The target was a maleylpyruvate isomerase family mycothiol-dependent enzyme from an Actinomycetota bacterium.

Target sequence: MDAALARTIDAQVAGAAASHQRLLATLDRGLELAATSPAGAGALSDAACRAPSLLAGWSRGHLLSHIARNAESHVRMFQAATRGEVSEQYPGGKATRDREIDEGSSKSAVQLVADVRTAIYMLEAAWAAATETTWSGHGIKSHATKSSSTTPCRSESGCPPPT

Starting minibinder sequence: DDDDDDDDDDDDDERRRRRRIRRRLRAILQFESSRWVLALLVNPTPEAALAAMGEEERRRFIAEVRRMAERIRLS

The predicted pose of the binder on its target:
Amino acid sequence: MDAALARTIDAQVAGAAASHQRLLATLDRGLELAATSPAGAGALSDAACRAPSLLAGWSRGHLLSHIARNAESHVRMFQAATRGEVSEQYPGGKATRDREIDEGSSKSAVQLVADVRTAIYMLEAAWAAATETTWSGHGIKSHATKSSSTTPCRSESGCPPPT
Amino acid sequence: DDDDDDDDDDDDDERRRRRRIRRRLRAILQFESSRWVLALLVNPTPEAALAAMGEEERRRFIAEVRRMAERIRLS
């Protein structure tokens, strides 16, 4: 693998892993608050997971279920690409994706966060096992149910921290 | 957005391949770096973390988080 490309991959993976730590820290604080004050602001209780989110039609449990299911879908694609294979992001299509998100959304807060943590750790492990073939192959990021969703990347949350 | 690099793929296939890999890598890992945005909507902790902002700045920040989260939801 080209050394400059390898360094670029390592930097981007490190940035994504740092963002995963912010995600998990946010969720862990919510669980910690729920253990001491379940009705308090910021508490990620089971009841809080049933509450509506700011995304229409989704509870806060749906947000967590999506994070887990989406991370699992990327694990699937990266592992197949490492084997030189192609895998759909969502076998079974949009209807199956939506059903799995919905079915996962009703779990307890503790289980919802555990599923997110497991899926993210598996994804980071899939990145660690990746080779140049993984990144250059055609098996990553097939169009799922929404092929027109992309805005050019100018994500503020993706910026590296200042030095 | 798969851009139209050049129509002359004969010049340097390996250089084009590396550019495509870098774009794909950036797009995938930038999405992963943005996924924590959904966590901000799970728990109102972001409001406590934003206490130093003025109310209008906080509103704009929450609106931007919601817009990013809507795009992430479609993934």

All structures and outcomes described here came from computational prediction, not from experiment.

The first design carried Thr45Glu, in a binder loop where threonine only grazed the target's Gly42. It was predicted to bind less well than the starting design, which remained the current lead. Glutamate packed against Gly42, but the binder shifted, losing Pro44's contact with that glycine and Ser75's backbone hydrogen bond to the target's Asn70. These losses probably outweighed the local gain.

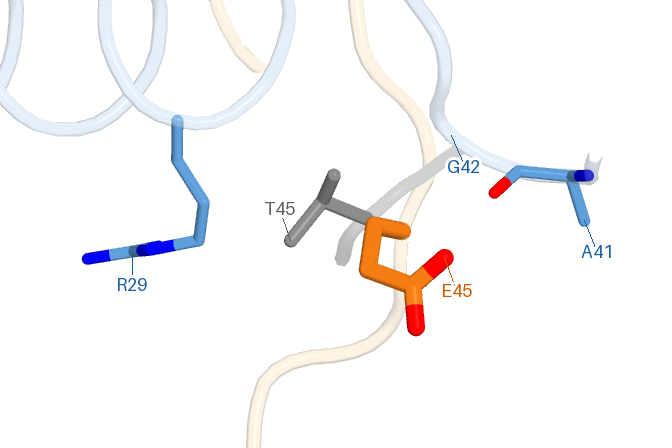
Thr45Glu is shown with the old side chain in gray, the new one in orange, and target residues Arg29, Ala41 and Gly42 in blue. The close-ups each come from a single predicted structure, whose polar contacts are dashed; the text counts only contacts that most of the models share.

Phe31Tyr altered a ring in the binder's first helix that lay against the target's Asn70 and His74. When the variant was compared with the current lead, its predicted binding was stronger, and it became the new lead. Tyrosine hydrogen-bonded to the target's His20 and packed against His20, His74, Leu123 and Trp127. The binder repositioned, bringing its Arg17 and Arg20 to the target's Ser136 while its Leu25 and Leu29 gave up some packing. A hydroxyl on an aromatic ring likely suited this site, where histidines offered polar partners amid hydrophobic side chains.

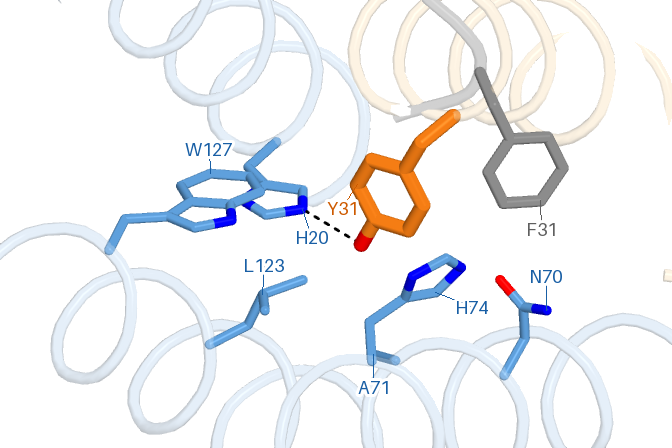
Phe31Tyr is shown with target residues His20, Asn70, His74, Leu123 and Trp127.

Ser33Ala replaced a first-helix serine that had no lasting target contact in the current lead. With alanine in place, the binder was predicted to underperform, and serine was kept. Alanine made no lasting contact either, so the interface offered no explanation.

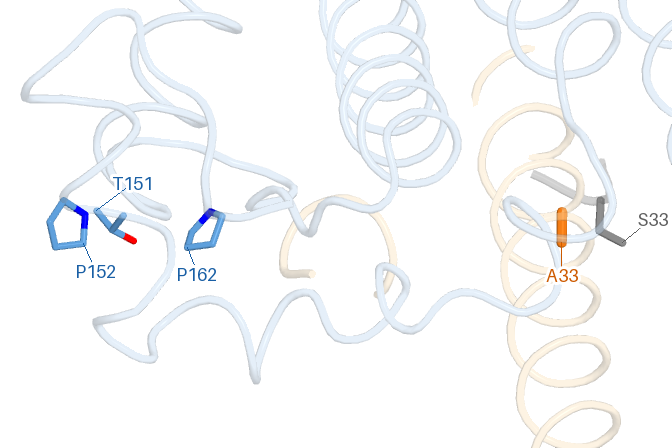
Ser33Ala is shown with target residues Thr151, Pro152 and Pro162.

Near the end of the same helix, Val42Leu enlarged a side chain nestled among the target's Leu27, Leu63 and Leu64. The binder bearing it was expected to hold the target about as well as the current lead, which was retained. Leucine kept Leu63 and Leu64 but lost Leu27. This hydrophobic patch apparently accepted either aliphatic residue without rewarding the extra bulk.

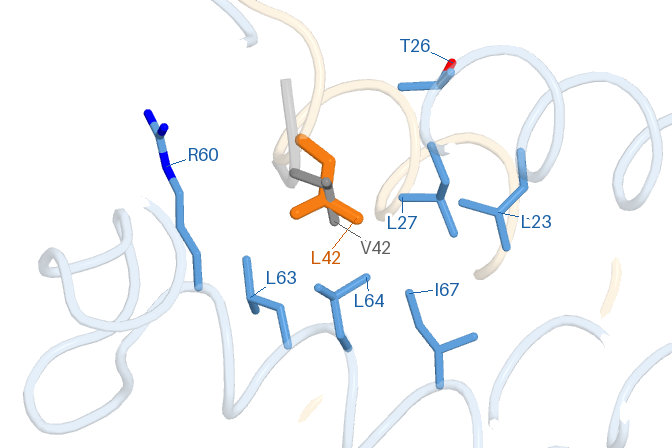
Val42Leu is shown with target residues Leu27, Leu63 and Leu64.

The next design combined Arg35Met, Phe61Met and Glu70Tyr. The binder's Arg35 had packed against the target's His20 and hydrogen-bonded to Asn70. In the third helix, Phe61 had no persistent target contact, and Glu70 touched the target's Leu55. Predicted binding was judged roughly equivalent, and the current lead stayed.

Met35 traded the hydrogen bond for packing against the target's Ile67, while Met61 and Tyr70 made no stable contacts. The binder moved, gaining contacts through loop residues 44 to 46 but losing Arg73's hold on the target's Leu55 and Ala56. Gains and losses may have cancelled.

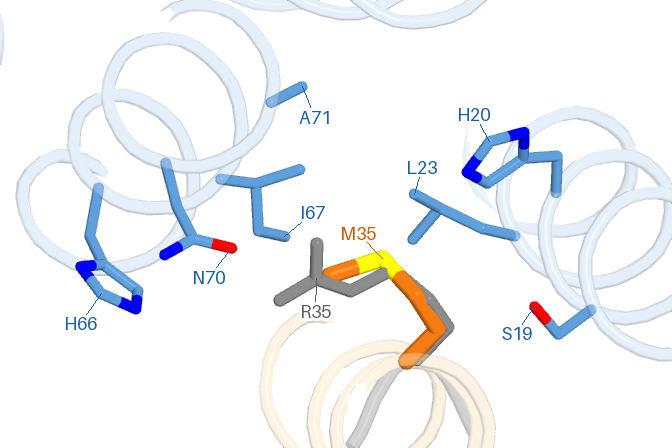
Arg35Met is shown with target residues His20, Ile67 and Asn70.

Ile21Met, Arg35Lys and Leu38Tyr were introduced together in the first helix. Ile21 had rested on the target's Leu5, Trp135 and Ser136, Arg35 on His20 and Asn70, and Leu38 on Ile67. With these in place, the modelled binder fell far short of the current lead and was discarded.

Met21 additionally reached the target's Met1, and Tyr38 added packing against Leu63 and a hydrogen bond to His66. Lys35, however, exchanged both of arginine's partners for Ile67. The binder also shifted, parting its Ile28 from the target's Trp127 and its Trp36 from Arg22. The bulkier side chains may have disturbed the fit, though no single replacement could be blamed.

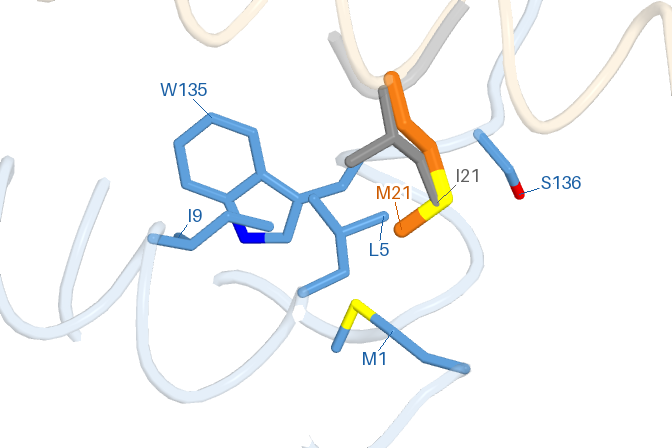
Ile21Met is shown with target residues Met1, Leu5, Trp135 and Ser136.

Glu32Arg reversed the charge of a first-helix residue lying over the target's Gly15 and Ala16. This binder was predicted to attach about as well as the current lead and was not adopted. Arginine preserved both contacts, although it came near the like-charged Arg22 of the target. Packing against this small-residue patch evidently did not require a negative charge.

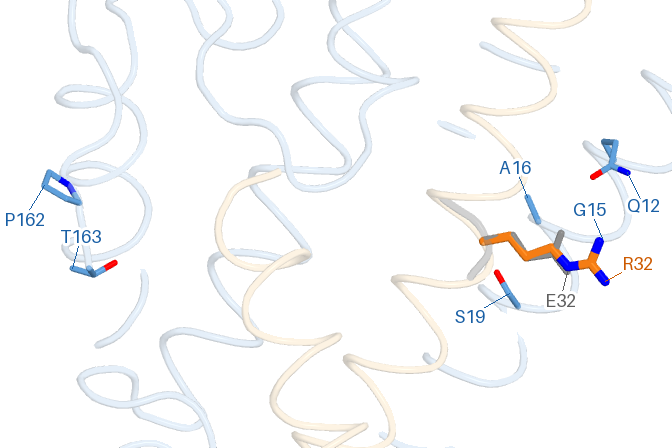
Glu32Arg is shown with target residues Gln12, Gly15, Ala16 and Ser19.

Glu32Lys placed a different base at the same site over Gly15 and Ala16. Its computed binding was weaker than that of the current lead, so glutamate stayed. Lysine kept the same packing; elsewhere, the binder's Val42 gained the target's Leu44 and its Trp36 lost Arg22. Since arginine had been tolerated, positive charge alone could not explain the decline, and the cause remained uncertain.

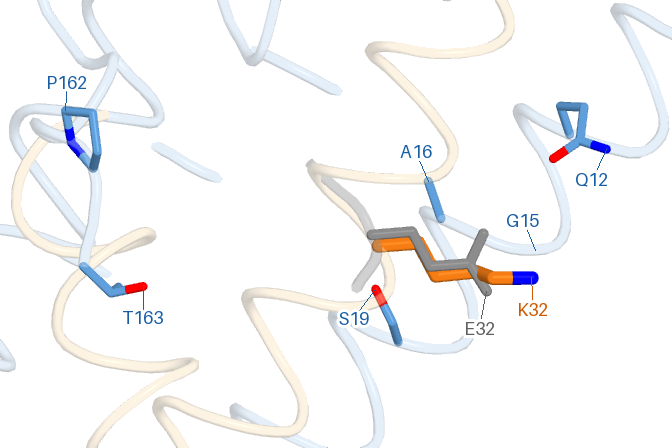
Glu32Lys is shown with target residues Gln12, Gly15, Ala16 and Ser19.

Another design joined Arg20Glu, Leu40Tyr and Asn43Ile. The binder's Arg20 had hydrogen-bonded to the backbone of the target's Ser136 and packed against His138. Leu40 had no regular partner, and Asn43, in the loop after the first helix, touched the target's Thr26. The combination was predicted to underperform the current lead by a wide margin and was dropped.

Glu20 merely touched Ser136, Tyr40 found no partner, and Ile43 added the target's Gly42. The binder's Ile28 again left the target's Trp127. Glutamate cannot donate a hydrogen bond to a backbone carbonyl as arginine can, which plausibly contributed, although that replacement was not tested alone.

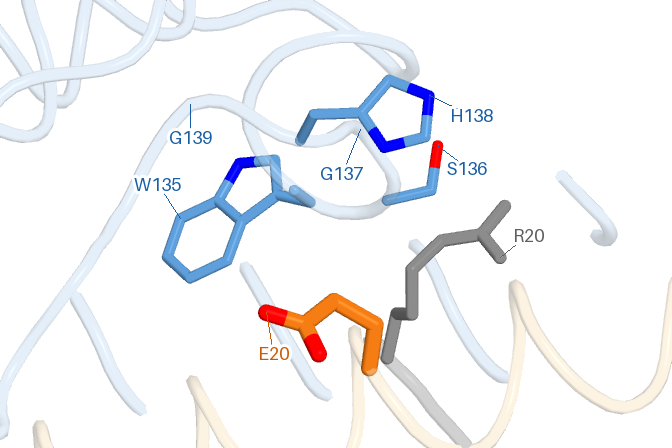
Arg20Glu is shown with target residues Ser136, Gly137 and His138.

Leu41Ala shortened a first-helix side chain that lay against the target's Leu54 and Leu63. The resulting binder was expected to grip less well than the current lead, and leucine was kept. Alanine reached only Leu54, and the binder shifted. A methyl group was probably too small to span this hydrophobic surface.

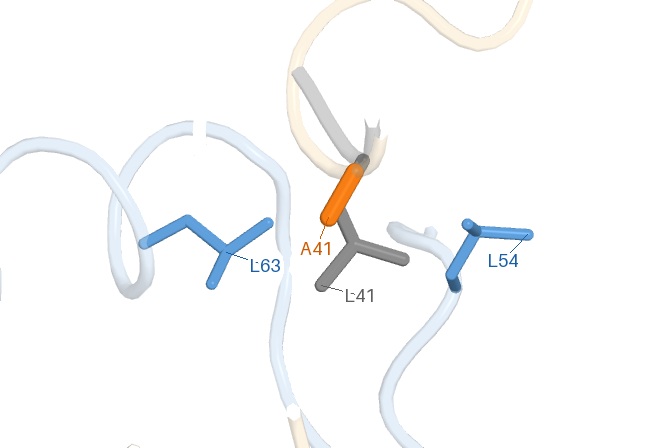
Leu41Ala is shown with target residues Leu54 and Leu63.

Met68His, Arg71Ser and Arg73Phe all fell in the third helix. Of the original residues, only Arg73 consistently engaged the target, packing against Leu55 and Trp58, hydrogen-bonding to the backbone of Ala56, and bonding through its own backbone to Arg97. Set against the current lead, the variant had far weaker predicted binding and was rejected.

Phe73 kept all but the Ala56 bond, which its ring could not form, and the binder's Glu70 lost the target's Leu55. His68 and Ser71 made no lasting contacts. The missing bond may have mattered, but so might changes within the binder's own helix.

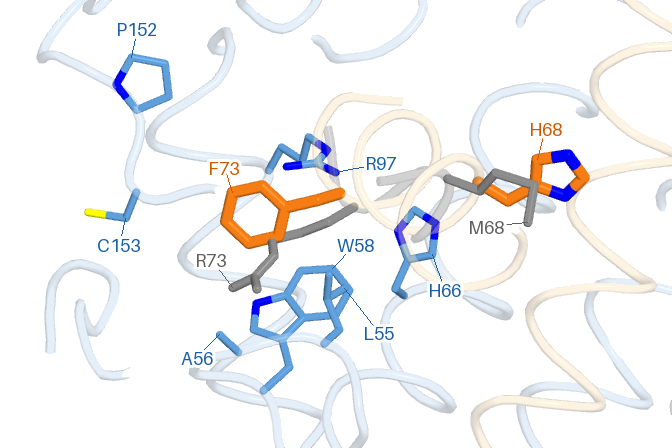
Arg73Phe and Met68His are shown with target residues Leu55, Ala56, Trp58 and Arg97.

Glu70Tyr was then tested alone, replacing the third-helix glutamate that touched the target's Leu55. With it in place, the model had the binder trailing the current lead, which was retained. Tyrosine made no stable target contact, so the lost packing was a likely cause. Its companions in the earlier combination with Arg35Met and Phe61Met may have offset this cost.

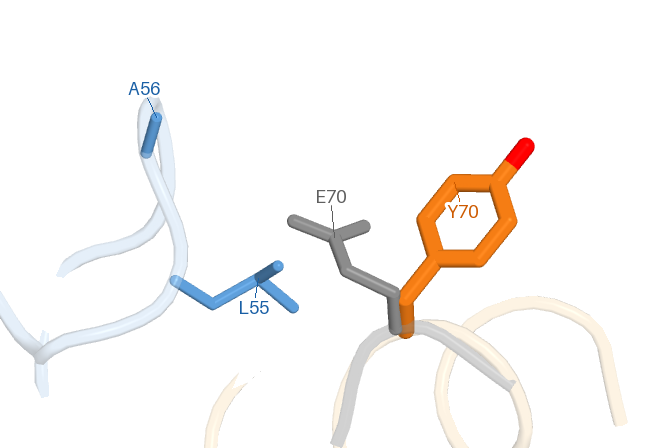
Glu70Tyr is shown with target residues Leu55 and Ala56.

Arg35Leu, Leu40Gln and Arg73Met came next. They removed the arginine engaging the target's His20 and Asn70, a leucine without a regular partner, and the arginine engaging Leu55, Ala56, Trp58 and Arg97. This binder was predicted to adhere less well than the current lead and was set aside.

Leu35 touched only the target's Leu23, Gln40 stayed free, and Met73 gained His66 but lost the Ala56 bond. As the binder shifted, its Glu32 gained a hydrogen bond to the target's Ser19, while its Ile28 left Gln12 and Trp127. Losing both arginines' side-chain hydrogen bonds may have contributed, but the effects could not be separated.

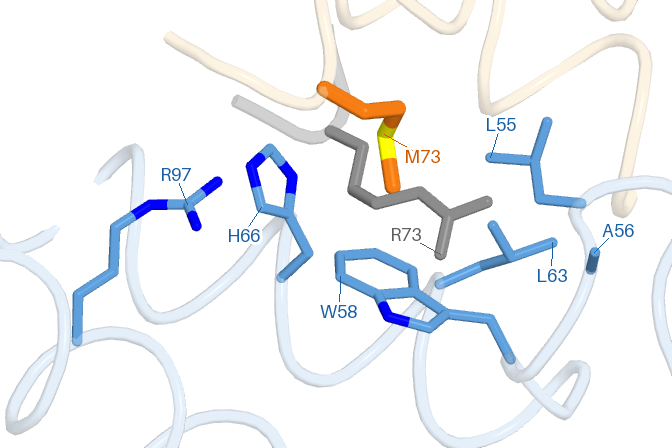
Arg73Met is shown with target residues Leu55, Ala56, Trp58, His66 and Arg97.

A further design carried Ile21Met, Ile28Ser and Leu40Trp in the first helix. Ile21 had touched the target's Leu5, Trp135 and Ser136, Ile28 had sat among Gln12, Phe78, Trp127 and Trp135, and Leu40 had been free. Its computed binding was far poorer, leaving the current lead unchanged. Met21 kept isoleucine's partners and Trp40 reached the target's Leu54, but Ser28 lost all steady contact. Vacating an aromatic pocket with a small polar residue was the likeliest cause, though it was not isolated.

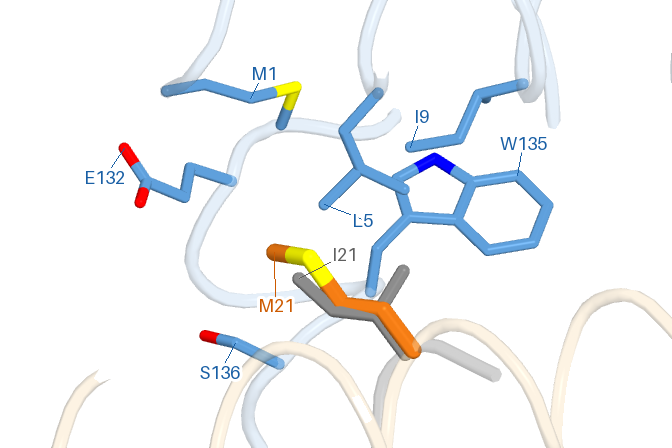
Ile21Met is shown with target residues Leu5, Trp135 and Ser136.

Glu32Arg returned alongside Ala39Asn and Ser75Trp. The binder's Glu32 had lain over the target's Gly15 and Ala16, and Ala39 against Leu23, while the terminal Ser75 had bonded through its backbone to Asn70, Tyr90 and Arg97. With all three in place, the binder was predicted to outperform the current lead, and it took over that role.

Asn39 kept Leu23 and added packing and a hydrogen bond to the target's Thr26. Arg32 behaved as before, and Trp75 retained the bonds to Asn70 and Tyr90 but not Arg97. Elsewhere, the binder's Leu41 gained the target's Leu55, and its Trp36 lost Arg22. Because Glu32Arg alone had been neutral, the other replacements probably mattered more. Pairing asparagine's amide with a threonine was a plausible benefit, but was never tested separately.

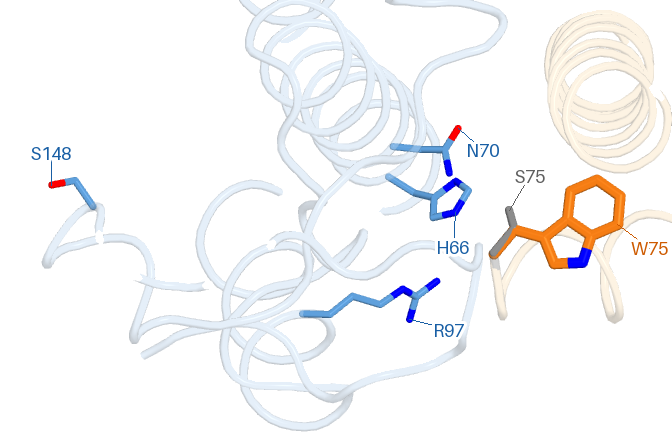
Ser75Trp is shown with target residues His66, Asn70 and Arg97.

Arg24Lys, Gln30Arg and Arg35Leu were made in the first helix of this new lead. Arg24 had packed against the target's Trp135 and hydrogen-bonded to the backbones of Thr134 and Trp135, Gln30 had no lasting partner, and Arg35 engaged His20 and Asn70. The binder bearing them was expected to hold less well than the current lead and was not kept.

Lys24 added the target's Phe78 but exchanged arginine's backbone bonds for one to Gly137. Arg30 only brushed Pro162, and Leu35 packed against Ser19 and His20 without bonding to Asn70. The binder's Tyr31 and Arg32 gained contacts with the target's Ala71 and Gln12, respectively, but these apparently did not compensate for the arginines' lost bonds.

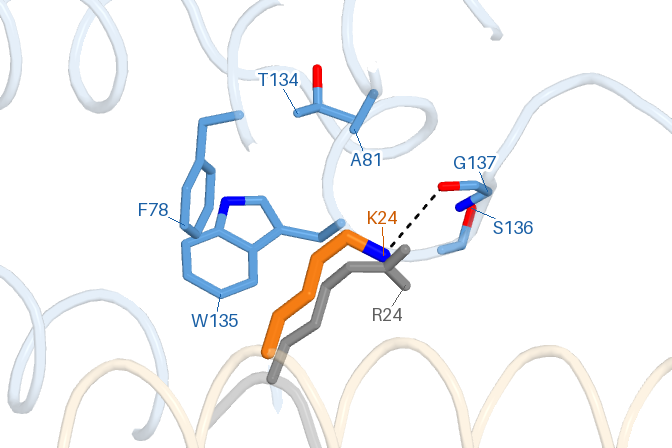
Arg24Lys is shown with target residues Phe78, Thr134, Trp135 and Gly137.

The best design overall carried Phe31Tyr, Glu32Arg, Ala39Asn and Ser75Trp. Its interface was modelled with confidence, and its predicted binding was far better than that of the starting design.

Final binder sequence: DDDDDDDDDDDDDERRRRRRIRRRLRAILQYRSSRWVLNLLVNPTPEAALAAMGEEERRRFIAEVRRMAERIRLW

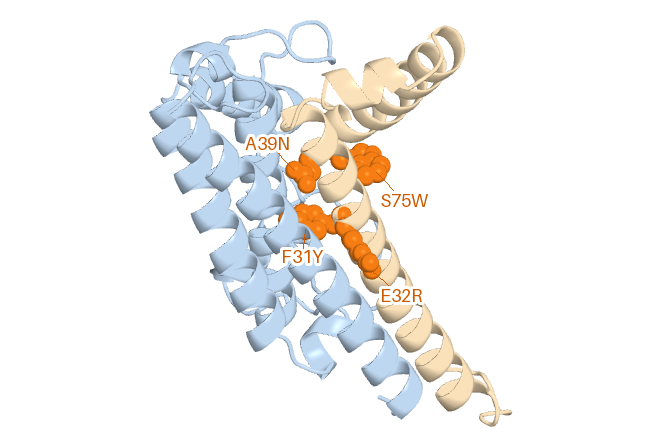
The final complex is shown with the target in pale blue, the binder in pale orange, and side chains that differ from the start as orange spheres.

The predictions favored a long first helix combining hydrophobic packing with well-placed hydrogen bonds. The clearest preference was for tyrosine at binder position 31, bonding to the target's His20 beside His74, Leu123 and Trp127. Aliphatic side chains suited position 28 in the target's aromatic pocket and positions 41 and 42 against its leucines, with either valine or leucine serving at 42. Ile21, Leu25 and Leu38 supplied further packing.

Evidence for the polar positions came mostly from combined replacements. It favored arginine at binder positions 20, 24 and 73, donating hydrogen bonds to the target's backbone, and asparagine at 39 beside the target's Thr26. Arginine at 35 reached the target's Asn70, although one design with methionine there held level. Position 32 accepted glutamate or arginine.

The predictions argued against shrinking the binder's hydrophobic anchors at 28 and 41, and against alanine at 33, lysine at 32, glutamate at 45 or tyrosine at 70. New contacts were generally not favored when they came at the expense of established ones.